Sequence changes in a nanobody designed against interleukin-17C

The target is interleukin-17C from Gadiformes: MSIHMFHTQLLVVLLGVSCVAVRANASHCYDEEQLEERAQKELKRLHQHFLDPKPEPAGPAAAPGGRCPVGLYAGLSSQPLHTRSISPWRYVYDTDKDRFPRRISVAECLCGGCITLRPGEDTAAEDFTYLSAAVLQHRLVLKKELCKDGRYRLVPHDQAVAVGCTCATPNY

The starting nanobody, numbered sequentially along its chain, is: EVQLVESGGGLVQAGGSLRLSCVASGITSKLLEMAWYRQPPGNERDWVATIMNDRTYYADSVKGRFTVSRDNAKNTLYLQMNSLEPEDTATYYCWDVNRDIWGQGTLVTVSS

Computed backbone of the complex, before any changes:
Amino acid sequence: MSIHMFHTQLLVVLLGVSCVAVRANASHCYDEEQLEERAQKELKRLHQHFLDPKPEPAGPAAAPGGRCPVGLYAGLSSQPLHTRSISPWRYVYDTDKDRFPRRISVAECLCGGCITLRPGEDTAAEDFTYLSAAVLQHRLVLKKELCKDGRYRLVPHDQAVAVGCTCATPNY
Amino acid sequence: EVQLVESGGGLVQAGGSLRLSCVASGITSKLLEMAWYRQPPGNERDWVATIMNDRTYYADSVKGRFTVSRDNAKNTLYLQMNSLEPEDTATYYCWDVNRDIWGQGTLVTVSS
């Protein structure tokens, strides 16, 4: 960040026009039509383009309606890891029209507790002695902000993204 | 940096109602998974309710009587407690599960 300001000072002294060019890095304002293309270029330059997991299509779903799949647990050996966890999750889209990328895949925990075999029972159940907790990864995204001239700039923001769920005990 | 502060506890007669609040400060992103726990006098802390996205979960002992909710614009978690019983007497704590942060607790005493 300080390097952008340093380059701005140096270029202004040497070239007479570079101050505007250097300030176009993060604070440049664009017409709304330009935002998608400019944001994609900026995210690629910042190495912030990811291969997100896709939400599963309709079909053999992990659980109907996104409910905790205790009843299906015994038959899951061939399923993806996220559906075989005792803190299982699915992927859903998080959509924000003022963010680039507009859509991010996020993990949504399917249970509030964890799937366990209760003492003295033959079947799995949701056990609230434990909890499913989302595991967060922080990503850099770009947010659309209004400039004074009615155009928009792209501002970096740190976004916490759920990437999976883990079974945990409270730390009291 | 991030802090949770509970409020709304007090003394109430059996059959009465209270609404607890948990205000989160220092938050720059939305609350994801939040829970209420309670610690009865002389006992361990027990799970009461969880809110996760648009889903809620309740301990069997409070189902139908308690409702957890939140207002993301205010970064506030609520616990509406109805039909209170003396067995509900406890210090109630809120927990931000993802940040692993607890509030200081608010005392609820239900008299018979």

All structures and binding outcomes described here come from computational prediction, and none is measured.

1. With D100E, in CDR3, the predicted interface is far worse than that of the parent sequence, here the starting design. The binder's Asp100 hydrogen-bonds to target Asn171, whereas the variant has no reliable binding pose. Glutamate keeps the charge, so its extra length may be the difficulty. The change is discarded.

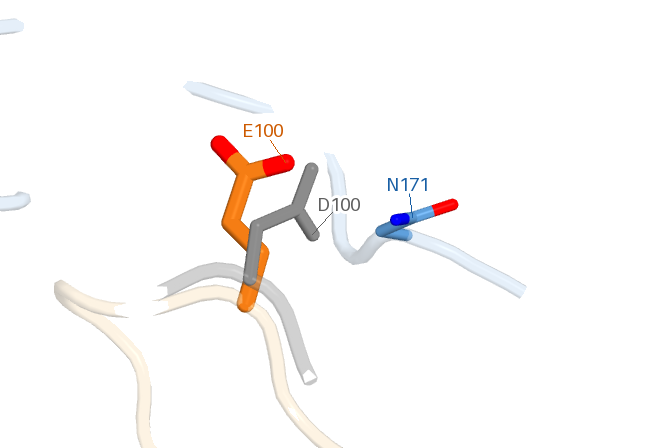
D100E near target Asn171, with the old side chain in gray, the new one in orange and target residues in blue. In every panel, a dashed line is a polar contact in that particular model; the text follows the consensus of the predictions, so the two can differ.

2. The T50S/N53Y variant, altered in CDR2, is predicted to bind more tightly than the parent sequence. Binder Asn53 only grazes target Glu108, while the larger Tyr53 rests against it. Ser50 brushes target Leu131, and the binder's framework Trp47 now packs on that leucine too. The added contact plausibly explains the gain, although neither change is isolated. Both are carried forward.

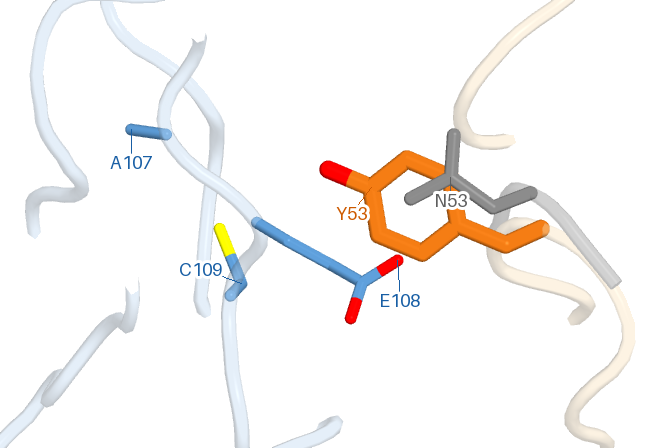
N53Y beside target Ala107, Glu108 and Cys109.

3. Modelling suggests that Y53F with Y57E, both in CDR2, severely hinders recognition. In the parent sequence, Tyr53 lies against target Glu108, and Tyr57 against target Gly112 and Phe128. The variant cannot be placed with confidence. Replacing a ring with a carboxylate beside a phenylalanine is a plausible cause, but the trial does not separate the changes. Neither is kept.

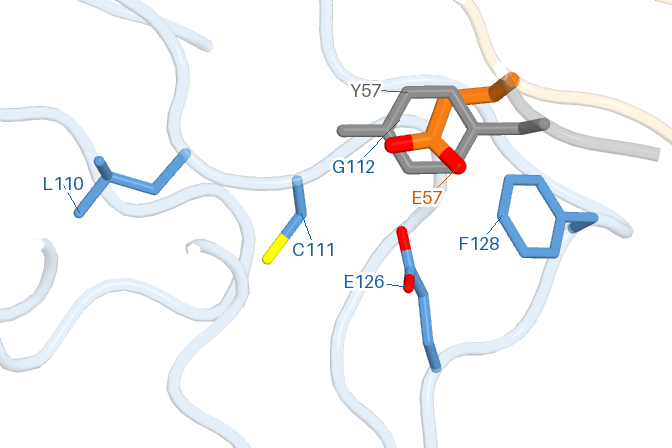
Y57E with target Leu110, Cys111, Gly112, Glu126 and Phe128.

4. When R55L and Y57R are applied in CDR2, contact with the target is expected to weaken greatly. Binder Arg55 hydrogen-bonds to the backbone of target Gly66, Cys109 and Leu110, which a leucine side chain cannot do. Position 57 also loses the ring that meets target Phe128. No dependable pose emerges, and the pair is dropped.

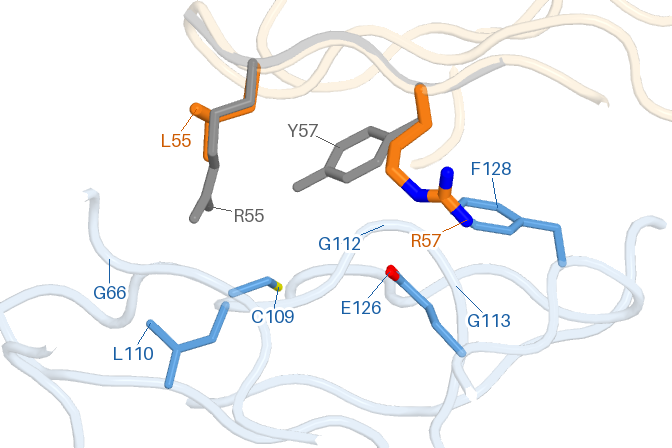
R55L and Y57R laid onto the parent pose, near target Gly66, Cys109, Leu110, Gly112 and Phe128.

5. The predicted consequence of S50Y, R55K and Y57V for complex formation is a large loss. These CDR2 changes add bulk beside target Leu131, replace arginine's several hydrogen-bond donors with one amine, and remove the ring facing target Phe128. Any of them could account for the lack of a credible pose, and none is retained.

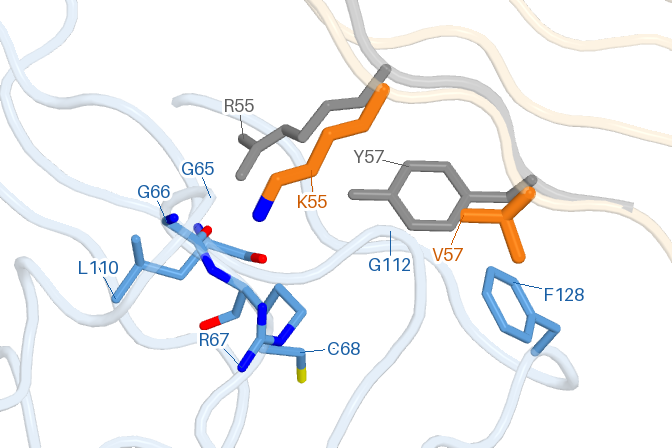
R55K and Y57V laid onto the parent pose, near target Gly66, Leu110, Gly112 and Phe128.

6. For M52I, in CDR2, the modelled interface is much poorer than that of the parent sequence. Both side chains pack on target Cys109, but their neighbors rearrange. Binder Trp47 loses target Leu131, Tyr57 loses target Phe128, and Tyr53 moves from target Glu108 to Val106 and Ala162. Binder Arg55 also approaches the like-charged target Arg90. Branched isoleucine may fit less easily than flexible methionine, which stays.

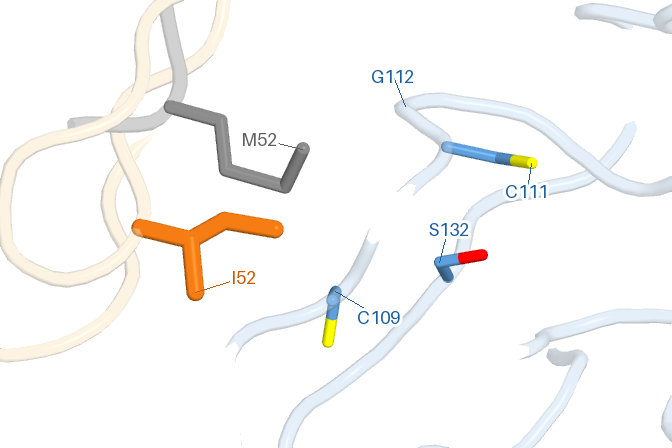
M52I with target Cys109, Cys111, Gly112 and Ser132.

7. The W95V variant, altered in CDR3, is predicted to bind far less tightly than the parent sequence. Binder Trp95 spans target Leu131 and Pro170, and with valine no convincing pose is found. Valine is hydrophobic but probably too small to cover this surface. Trp95 is kept.

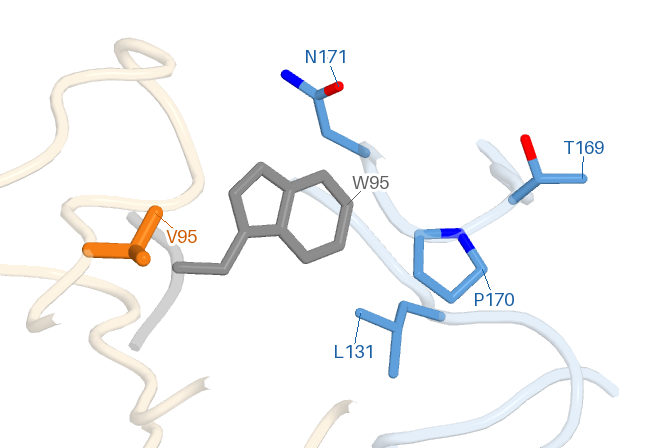
W95V with target Leu131, Thr169, Pro170 and Asn171.

8. The calculations suggest that A35Q in CDR1 with R55W in CDR2 strongly impairs recognition, leaving the pose uncertain. Binder Ala35 just reaches target Leu131, so glutamine may crowd that spot. Tryptophan is unlikely to reproduce the bonds from Arg55 to the target backbone. Either could be responsible, and both are discarded.

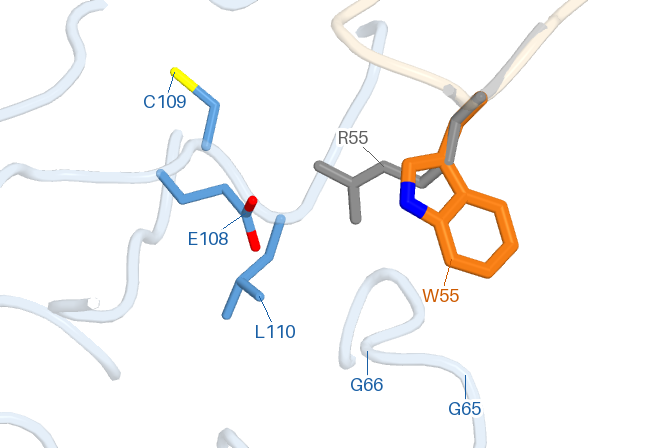
R55W laid onto the parent pose, near target Gly65, Gly66, Glu108, Cys109 and Leu110.

9. When L32W and E33N in CDR1 are combined with D100N in CDR3, contact with the target is expected to strengthen greatly. Binder Leu32 only skims target Leu136, whereas Trp32 packs on both Leu136 and Ala160. Asn33 preserves the hydrogen bond from Glu33 to the backbone of target Ala134. Asn100 retains only faint contact with target Asn171, so the Asp100 bond appears dispensable here.

The pose also shifts, and the binder's framework Arg45 loses its bond to target Tyr172. Binder Met52 moves from target Cys109 to Leu131 and Ala133, and Tyr53 leaves target Glu108 for a hydrophobic patch around Val106. Better coverage of the target's nonpolar strands is a likely explanation, although no single change can be credited. All three enter the parent sequence.

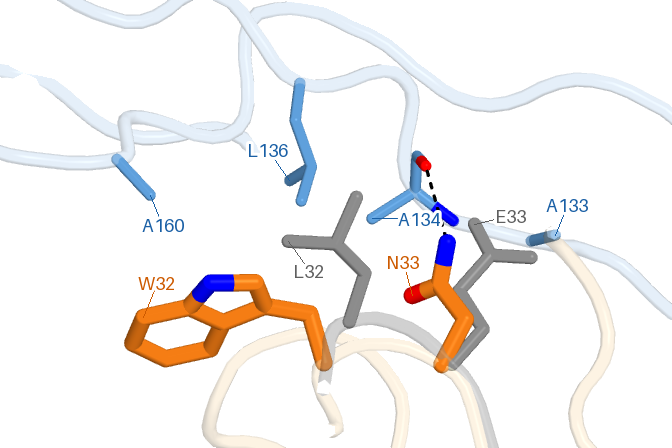
L32W and E33N with target Ala133, Ala134, Leu136 and Ala160, the old binder laid onto the new pose.

10. N33T makes little predicted difference to complex formation. Binder Asn33 bonds to the backbone of target Ala134, while Thr33 bonds to that of Ser132. Binder Trp32 gains target Ala134 and Ala162, but Tyr53 loses target Val106 and Met52 returns to target Cys109. These exchanges seem to balance, and Asn33 stays.

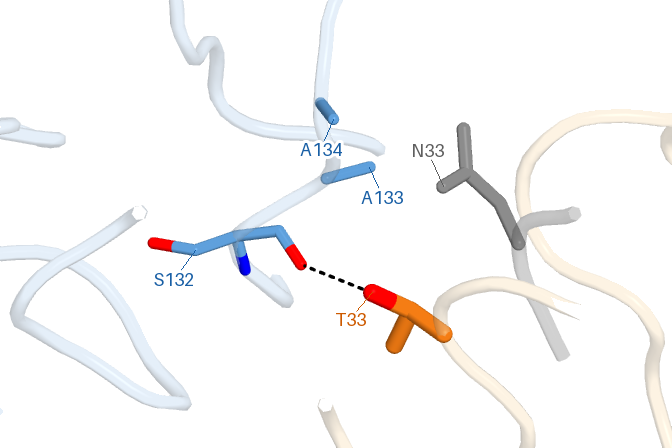
N33T along target Ser132, Ala133 and Ala134.

11. With W95S, the predicted interface is far worse than that of the parent sequence. Binder Trp95 now covers target Leu131, Thr169 and Pro170, whereas serine makes no lasting contact. The pose shifts, and binder Trp32 loses target Leu136 and Ala160. Together with W95V, this suggests that the large ring anchors the binder. The change is rejected.

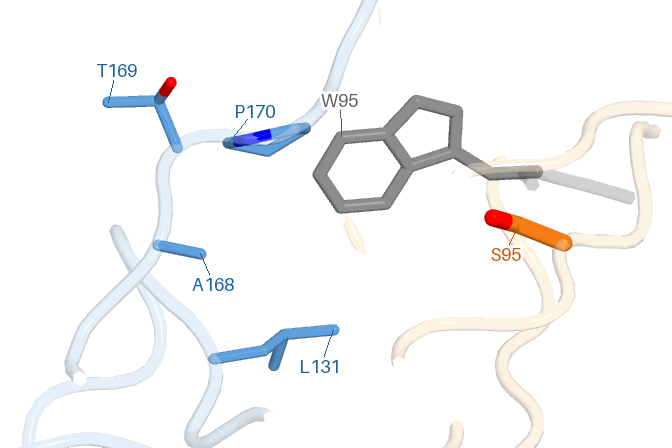
W95S with target Leu131, Ala168, Thr169 and Pro170.

12. The Y53F/R99S variant is predicted to bind less tightly than the parent sequence. Like Tyr53, binder Phe53 packs on target Val106, Leu136, Ala160, Val161 and Ala162, but it lacks the hydrogen bond to the Ala160 backbone. Position 99, in CDR3, has no steady target contact in either form. The missing bond may matter, but an indirect effect of R99S cannot be excluded. Neither change is kept.

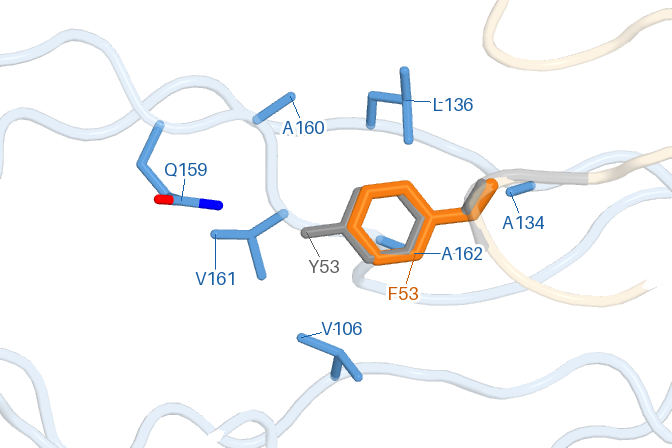
Y53F with target Val106, Leu136, Ala160, Val161 and Ala162.

13. Modelling suggests that Y53W leaves recognition essentially unchanged. Binder Trp53 covers the same five target residues and also lacks the Ala160 bond, so that bond is not essential. The larger ring may compensate, as may bonds gained between binder Arg55 and the backbone of target Gly66 and Cys109. Tyr53 is retained.

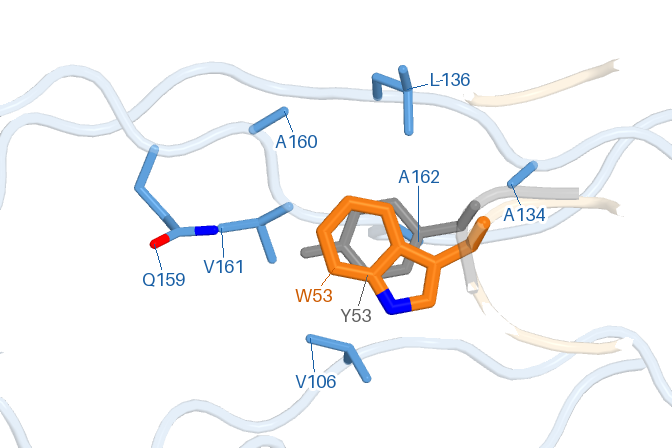
Y53W with target Val106, Leu136, Ala160, Val161 and Ala162.

14. When S50F is applied, contact with the target is expected to weaken. Binder Ser50 only brushes target Leu131, while Phe50 packs on target Gly112, Leu131 and Ser132. However, binder Met52 loses Leu131, and Asn33 loses both its bond and its packing with target Ala134. The ring appears to make its contacts at its neighbors' expense, and Ser50 stays.

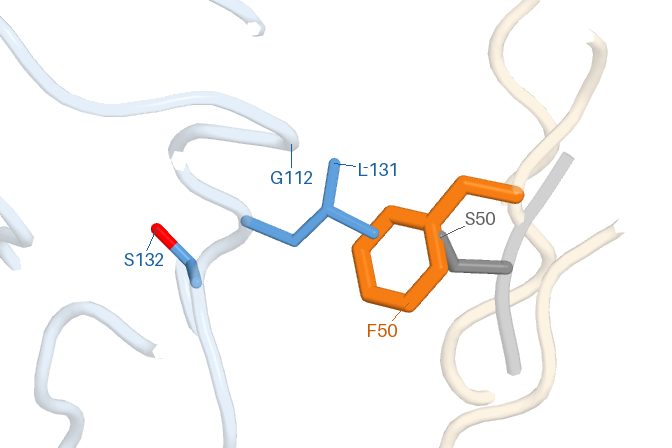
S50F with target Gly112, Leu131 and Ser132.

15. The predicted consequence of D54Y, in CDR2, is a gain in complex formation. Binder Asp54 sits near the like-charged target Asp94. Tyr54 makes no steady target contact, so the benefit probably comes from relieving repulsion. Binder Arg55 also gains bonds to the backbone of target Gly66 and Cys109, and Arg45 recovers its backbone hydrogen bond with target Tyr172. The change is carried forward.

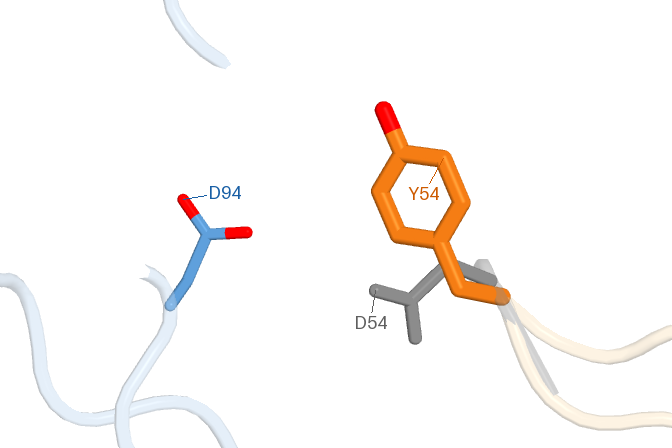
D54Y near target Asp94.

16. For R55H in CDR2 with V97T in CDR3, the modelled interface is worse than that of the parent sequence. Despite lying near target Arg90, binder Arg55 forms a salt bridge with target Glu108 and bonds to the backbone of target Gly65, Gly66 and Cys109. The shorter, mostly neutral His55 only packs on Glu108, and binder Arg45 again loses its bond to target Tyr172. Val97 and Thr97 both just graze target Ala133 and Ala168, which points to R55H as the likelier cause without isolating it. Both changes are discarded.

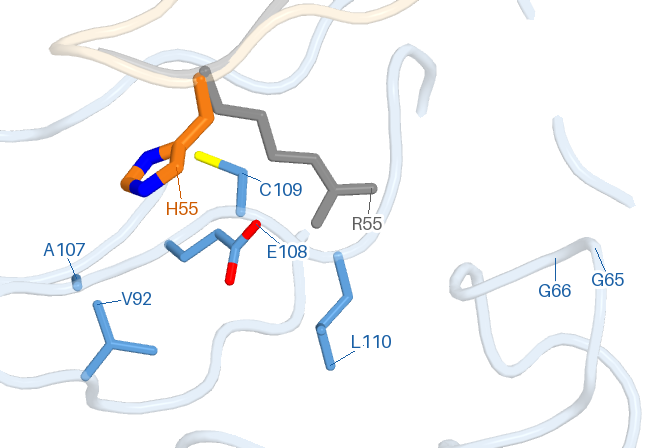
R55H with target Gly65, Gly66, Glu108, Cys109 and Leu110.

The best design is that of trial 15, carrying L32W, E33N, T50S, N53Y, D54Y and D100N. Its interface is modelled with confidence, and it is predicted to bind far better than the starting design.

Final sequence: EVQLVESGGGLVQAGGSLRLSCVASGITSKLWNMAWYRQPPGNERDWVASIMYYRTYYADSVKGRFTVSRDNAKNTLYLQMNSLEPEDTATYYCWDVNRNIWGQGTLVTVSS

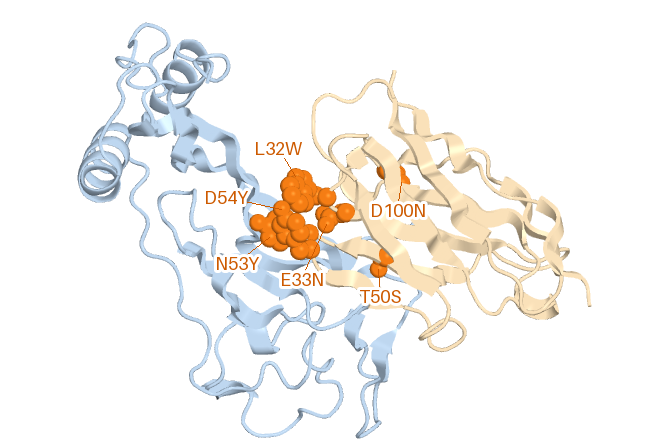
The final complex, with the target in pale blue, the binder in pale orange and side chains that differ from the start as orange spheres.

Against this target, the predictions favor large aromatic side chains on its nonpolar surfaces. Binder Trp95 covers target Leu131 and Pro170, Trp32 covers target Leu136 and Ala160, and tyrosine or tryptophan at position 53 covers the patch around target Val106. The binder's framework residues Tyr37, Arg45, Trp47 and Trp102 extend the interface across target Phe128, Leu131 and Pro170 to Tyr172.

The target's exposed backbone appears to suit a small polar residue, asparagine or threonine, at binder position 33, and arginine at 55, which also pairs with target Glu108. Tyr57 lies against target Cys109, Cys111 and Gly112. Every variant replacing Arg55 or Tyr57 fares worse, although neither is changed alone. The predictions also favor a small residue at binder position 50 and methionine over isoleucine at 52. They argue against shrinking Trp95, against aspartate at 54 near target Asp94 and, at least in the starting design, against glutamate at 100.